# Minibinder substitutions against a beta-hydroxyacyl-ACP dehydratase

The target was the beta-hydroxyacyl-ACP dehydratase of a Phycisphaerales bacterium.

Target sequence: MAIEPLIDITSVDLANVAISEDEVGNMNPQAGDMRQLNYVSYVSEDLQTAVGIKNVKEDEFWVSGHIPGRPIYPGVLMIEAAAQISSILYHLNAESNHFMGFTRCDNCSFRGQVLPESTLAIVAIIRKFQRRRFVCDAQGYVDGQFVFEAKITGMMM

Starting binder: SPFQFDERDFRRRARAIGWNEEEVEEYVREAKRMVRSGEIRSTLEVYRFLRDLRRLKQALDAQ

Co-folded model of the target and the binder:
Amino acid sequence: MAIEPLIDITSVDLANVAISEDEVGNMNPQAGDMRQLNYVSYVSEDLQTAVGIKNVKEDEFWVSGHIPGRPIYPGVLMIEAAAQISSILYHLNAESNHFMGFTRCDNCSFRGQVLPESTLAIVAIIRKFQRRRFVCDAQGYVDGQFVFEAKITGMMM
Amino acid sequence: SPFQFDERDFRRRARAIGWNEEEVEEYVREAKRMVRSGEIRSTLEVYRFLRDLRRLKQALDAQ
């Protein structure tokens, strides 16, 4: 199945810090083990596209259980990471700091395994920014290789 | 780490919006005043200021 890249991920300096780990923590409500986004490496000039970085580590909470003896970053946490970068884009474009609930995920595909000590780059692009609804398309990459996509819908609560 | 205003990145983004060099420097000075006064206290607020500048430029260009 052919994948249409959202951007040329090789054009992004993944080590660049556009929004620091502390600032991501200030913007998104998740804390502790639920943080699945370390920092943002790129924010487009129109604030419609961002690339978030998840440093996947061997000491994370899921490693011992998913899967014992064979740790693989869970697909559901890739979806959560996509929701967290989408939340960053929401806050960049919102007039206020209303809580945004993650309400829908569509068109999910998992095309590659993400192993401990990998860097997962997650691209998100705003597709809709409406009254109470916010929609992003997201794609994940490891070492320039597509591993994941989803459409993320949030609603102002 | 505490909020640090990235003046170089701000200039780059203001230029990319389409502001001329005199206008860019004026907005840099304004952003710095807002940081000193506490009106801008985070990276989020810098990006929101840039968003407002983009909207203003679009409105002026449409006249």

Every structure and binding effect described here was predicted by computation, not measured.

## The binder's N-terminus and helices 1 and 3

The first trial paired S1K with R54Y, and the modelled interaction stayed about as strong. K1 touched target D22 without the backbone hydrogen bond of S1. In helix 3, Y54 lay against target E45 and D46 but lost the arginine's bond to the E45 backbone. Hydrogen bonds gained by binder Y47 and R48 may have compensated, and the starting design was kept.

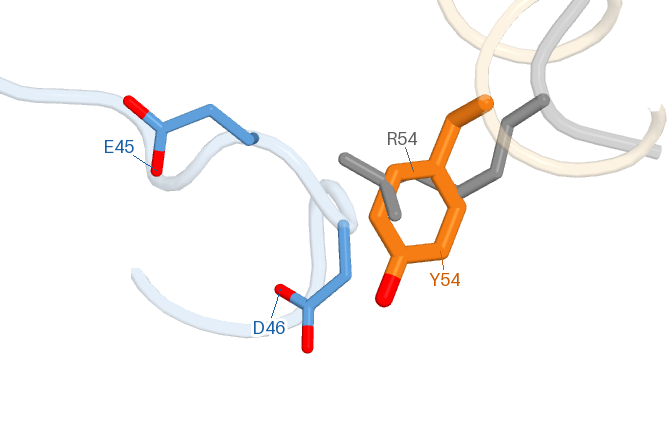
R54Y beside target E45 and D46, with the old side chain gray, the new one orange and target residues blue. Dashes in these pictures mark polar contacts in a single prediction; a bond that most other predictions lack is treated as absent in the text.

R13M with R48L was predicted to bind far more weakly. R13, in helix 1, had hydrogen-bonded to the backbone of target V43, and R48, in helix 3, to target N97 and the H91 backbone. Neither hydrophobic side chain can make such bonds, and the variant could not be placed reliably.

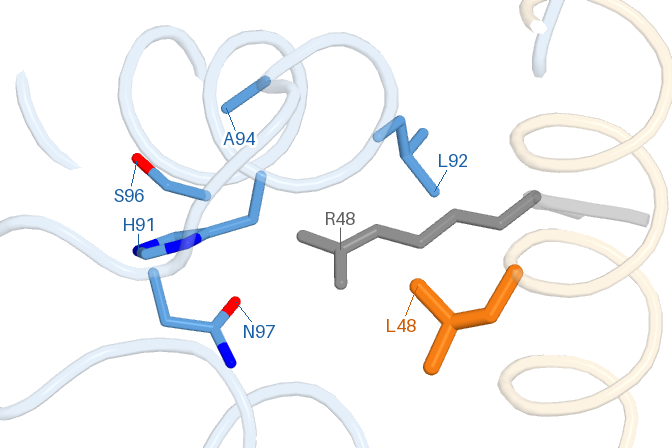
R48L with target H91, L92, A94, S96 and N97.

R48N alone was expected to give a weaker binder, again with an uncertain placement. Asparagine is polar, but probably too short to reach the arginine's partners.

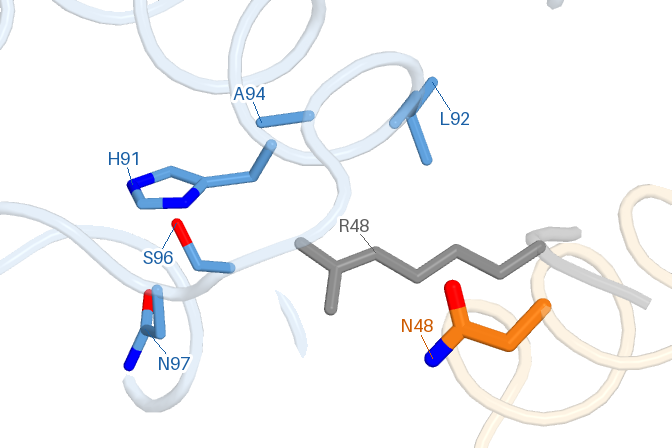
R48N with target H91, L92, A94, S96 and N97.

R13H was predicted to destabilize the complex. No dependable binding geometry emerged, perhaps because the shorter histidine could not, unaided, replace the arginine's hold on target V43.

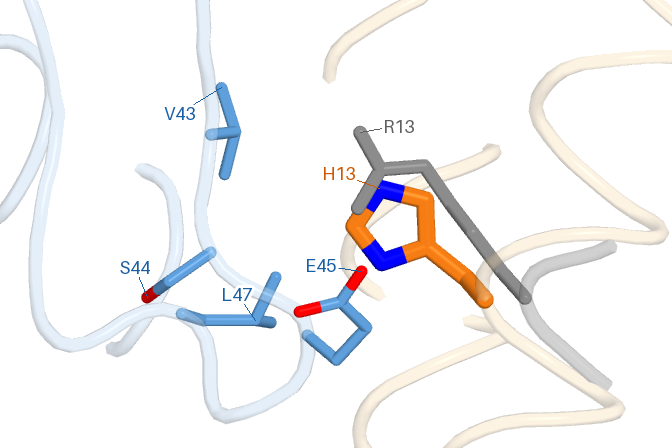
R13H near target V43, S44, E45 and L47.

With Y47W and R51L in helix 3, the modelled interaction got weaker and the binder's position became doubtful. Y47 had nestled among target I19, V43, L47 and L92, while R51 touched L47 and bonded to the A94 backbone. Either tryptophan's bulk or the loss of that bond could have been responsible.

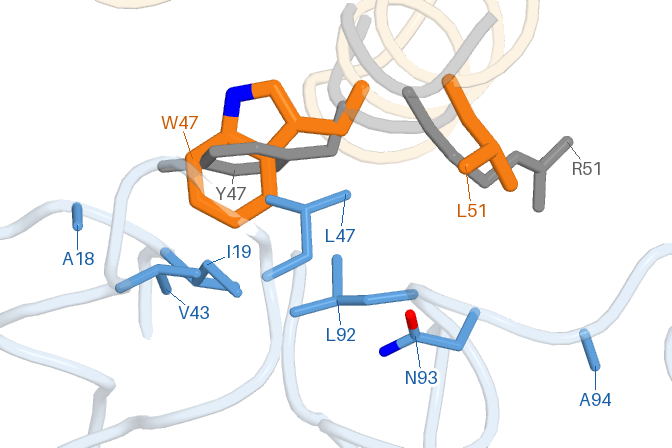
Y47W and R51L among target A18, I19, V43, L47, L92, N93 and A94.

R13H together with T43S was predicted to bind more weakly. T43, in helix 3, had rested against target E23, but the new contacts were too uncertain to read. Since R13H had fared similarly alone, this said little about the serine.

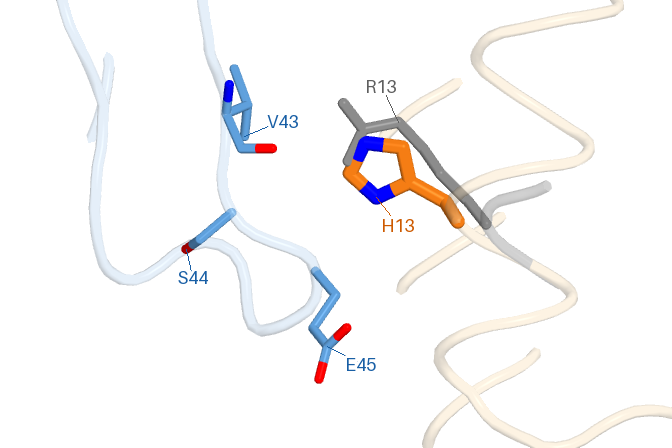
R13H near target V43, S44 and E45.

D9E with R13H was expected to be a stronger binder, and became the best design so far. D9, in helix 1, had lacked a steady partner, whereas the longer E9 hydrogen-bonded to target N16 and touched A18. H13 settled against target V43 and E45 and bonded to the E45 backbone, although binder R12 lost its salt bridge there. Only D9E separated this variant from R13H alone, suggesting that the added reach anchored helix 1.

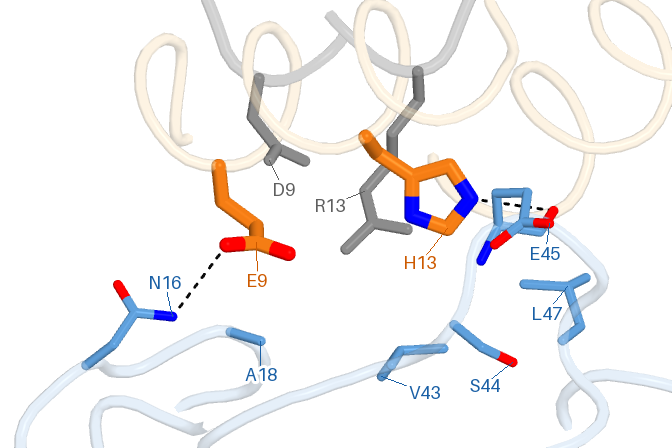
D9E and R13H with target N16, A18, V43, S44, E45 and L47.

On that background, H13R with T43S was predicted to destabilize the complex. R13 bonded to the target's V43 backbone and formed a salt bridge with its E45, while S43 hydrogen-bonded to target E23 but lost the threonine's contacts with I19 and M27. Binder E9 also slipped off target A18. The added polar contacts brought no overall benefit.

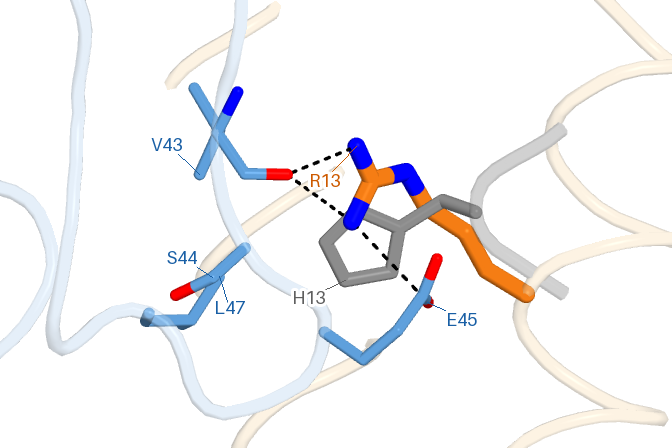
H13R near target V43, S44, E45 and L47.

E45D, at the binder's own position 45 in helix 3, left predicted binding essentially unchanged and was not kept. Neither acid had a steady contact with the target.

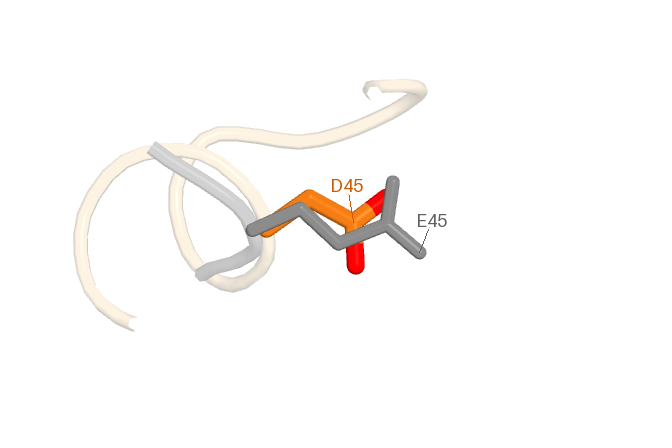
Binder E45D, with no target residue close enough to be drawn.

T43S by itself was predicted to stabilize the complex and was carried forward. Serine kept the backbone hydrogen bond to target E23 and gave up I19 and M27, while binder F3 came to rest on E23. Removing a methyl group may have let this region settle better. The variant differed from the H13R and T43S pair only at position 13, so histidine was favored there once E9 was present.

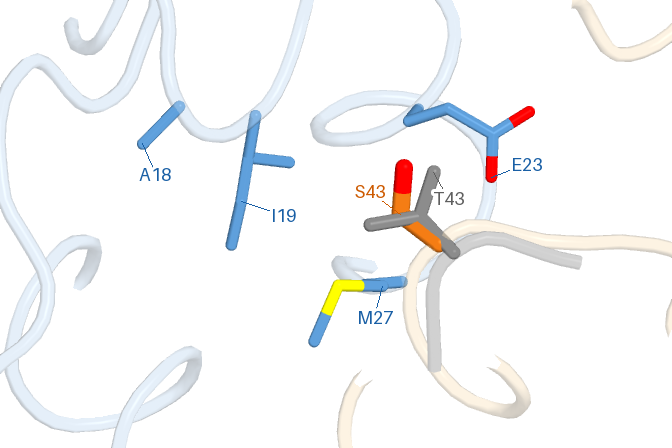
T43S with target A18, I19, E23 and M27.

## Helix 1, the N-terminal loop and the start of helix 3

R8I made the modelled interaction much weaker. In helix 1, R8 had hydrogen-bonded to target N16, and isoleucine found no lasting partner. Binder H13 also moved from target E45 toward the V43 backbone, hinting that the branched, hydrophobic residue disturbed how the helix sat.

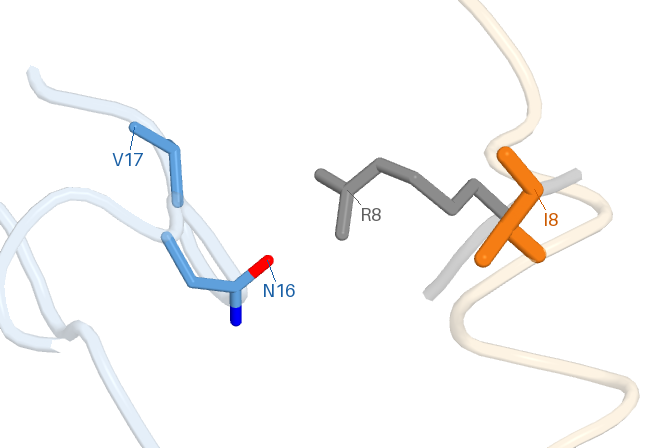
R8I near target N16 and V17.

S1N was expected to be a weaker binder. Both residues hydrogen-bonded to target D22, so the contacts did not explain the difference.

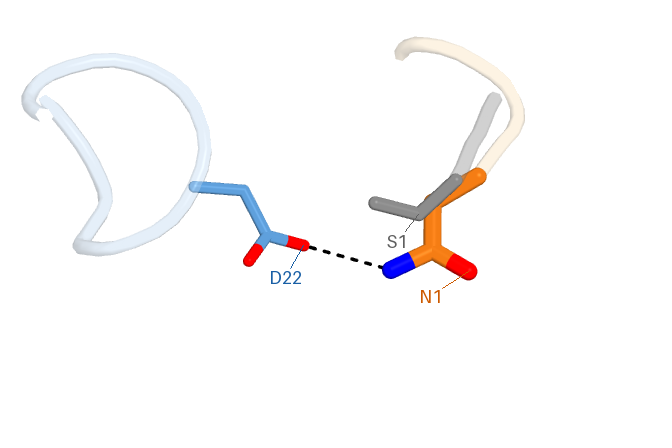
S1N beside target D22.

E9V was predicted to destabilize the complex severely, leaving no trustworthy placement. Valine cannot form the glutamate's hydrogen bond to target N16 and is less suited to a helix, which fit the idea of E9 as an anchor.

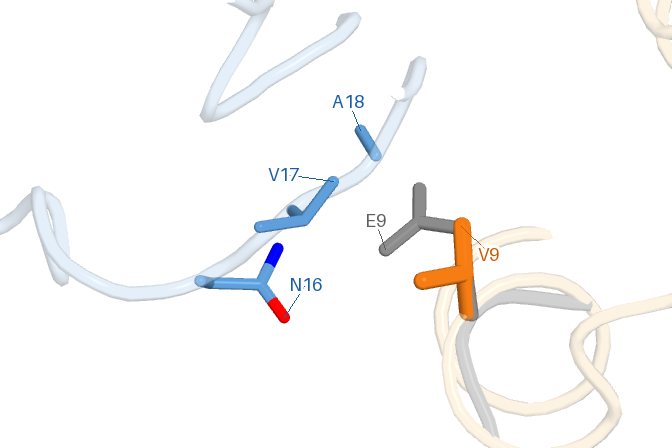
E9V, laid onto the earlier design's pose, with target N16, V17 and A18.

F3Y with L44W was predicted to bind much more weakly, and its position on the target was unresolved. F3, in the N-terminal loop, had lain on target E23, and L44, in helix 3, on target L92. Both substitutions added bulk, so crowding was plausible, but neither could be singled out.

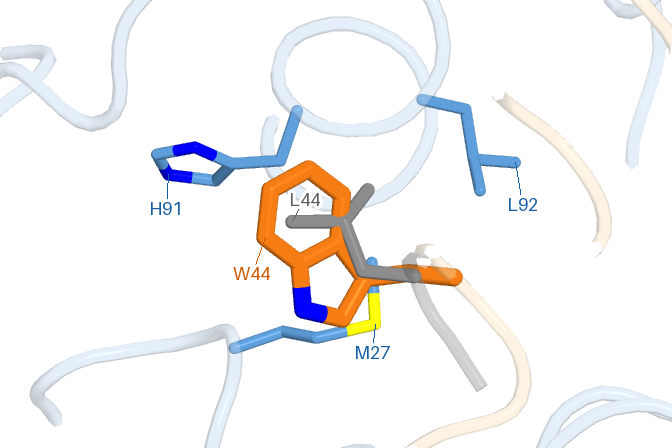
L44W near target M27, H91 and L92.

R8N made no real difference to the modelled interaction, and R8 stayed. Like isoleucine, asparagine lost the bond to target N16. That bond therefore seemed dispensable, and the cost of R8I more likely came from isoleucine's shape or hydrophobicity.

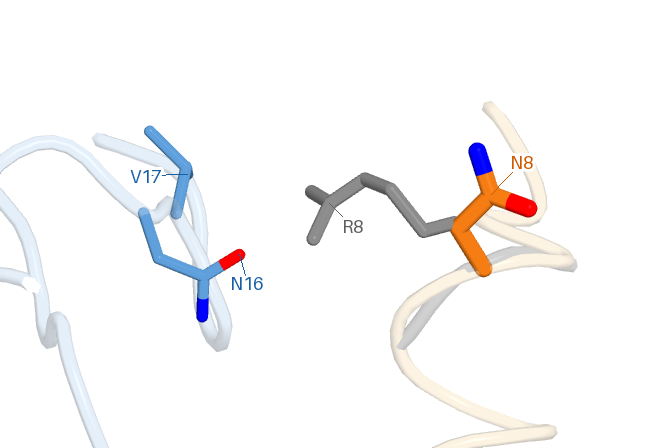
R8N near target N16 and V17.

I17E, in helix 1, was expected to be a far weaker binder. Isoleucine had only grazed target E45. Glutamate touched it and gained a hydrogen bond involving the backbone, but brought two negative charges together. Repulsion was the likely cost, and binder H13 also lost its bond to the E45 backbone.

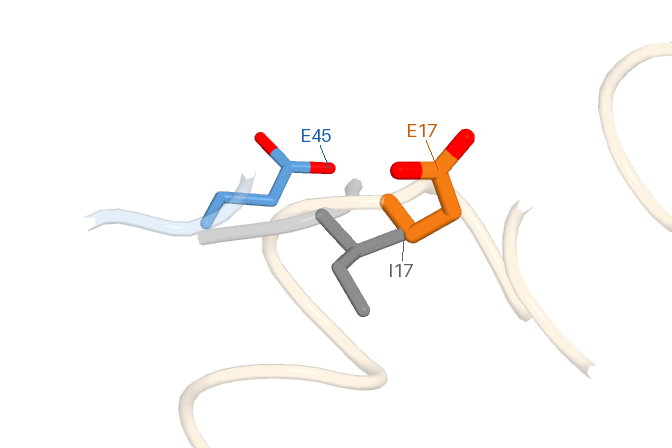
I17E beside target E45.

With F3V, the modelled interaction got much weaker and no convincing arrangement was found. Valine probably could not cover target E23 as the broad phenylalanine ring had.

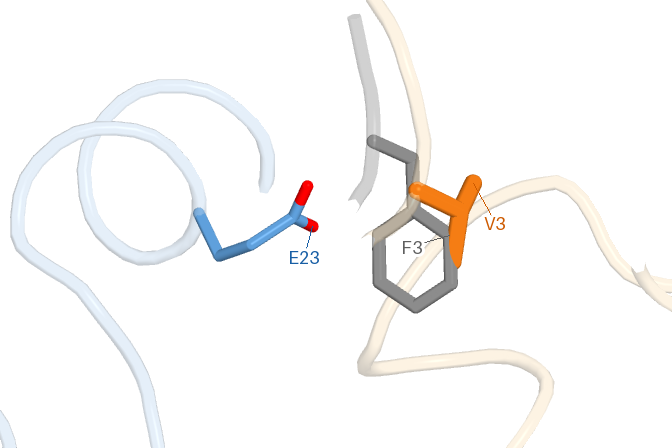
F3V beside target E23.

## The target's V17 loop and its E45–D46 loop

D6N with R54H was predicted to bind more tightly and became the best design so far. In the N-terminal loop, D6 had scarcely reached target V17, whereas N6 hydrogen-bonded to its backbone; an amide can donate a hydrogen bond, which a carboxylate cannot. H54 stayed against target D46 but gave up the salt bridge that R54 had by then formed with E45. Neither substitution was tested alone, so the gain belonged to the pair.

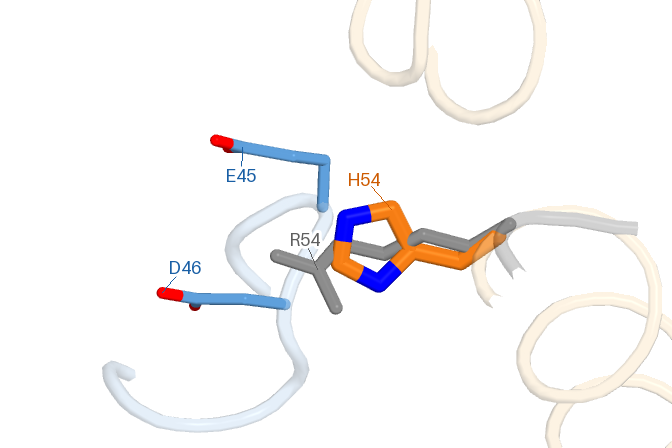
R54H beside target E45 and D46.

H13Y with H54R was predicted to destabilize the complex greatly. Y13 spread over target V43, S44, E45 and L47, bonding to the S44 and E45 backbones, and R54 also bonded to the E45 backbone. These richer contacts did not account for the loss, which could not be assigned to either substitution.

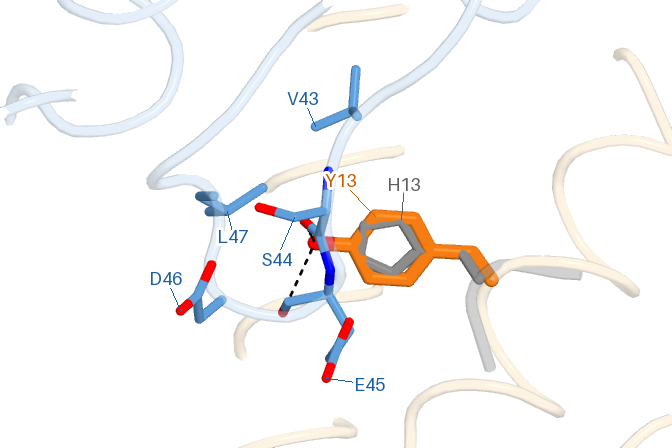
H13Y with target V43, S44, E45, D46 and L47.

## The complex as a whole

The best design overall carried D6N, D9E, R13H, T43S and R54H. It was predicted to bind far more tightly than the starting design, with a confidently modelled interface.

Final binder: SPFQFNEREFRRHARAIGWNEEEVEEYVREAKRMVRSGEIRSSLEVYRFLRDLHRLKQALDAQ

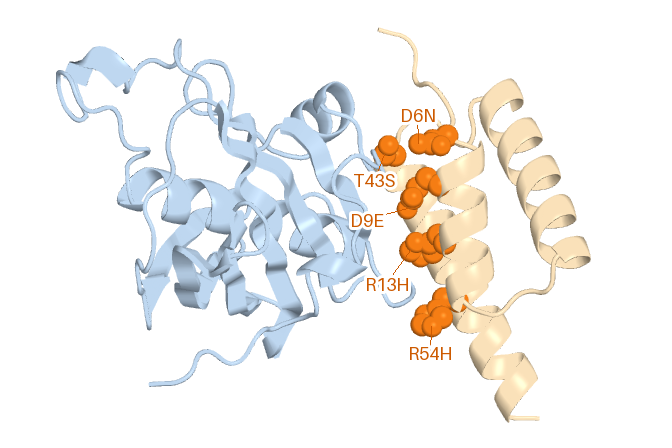
The final complex, with the target pale blue, the binder pale orange and side chains that differ from the start as orange spheres.

## What the target wants from a binder

At target N16 and A18, the predictions favored a long hydrogen-bonding side chain, binder E9, working with a compact H13 against target V43 and E45. Binder R12 supported them at target Y42 and V43. Around target E23, they favored an aromatic F3 and a small S43. N6 at the target's V17 backbone and H54 at its D46 were favored as a pair.

Along helix 3, the favored design kept L44 and Y47 on the hydrophobic patch around target L92. It also kept long, basic side chains: R48 reaching target N97, and R51 and R55 forming salt bridges with target E95. Of these, only R48 was tested alone.

The predictions argued against an acid at binder position 17 beside target E45, valine at 3 or 9, isoleucine at 8 and asparagine at 1 or 48. Tryptophan at 44 or 47 and tyrosine at 13 were disfavored too, though only in paired substitutions. Extra contacts did not reliably improve predicted binding, and a substitution's value could depend on the rest of the binder, as it did for H13.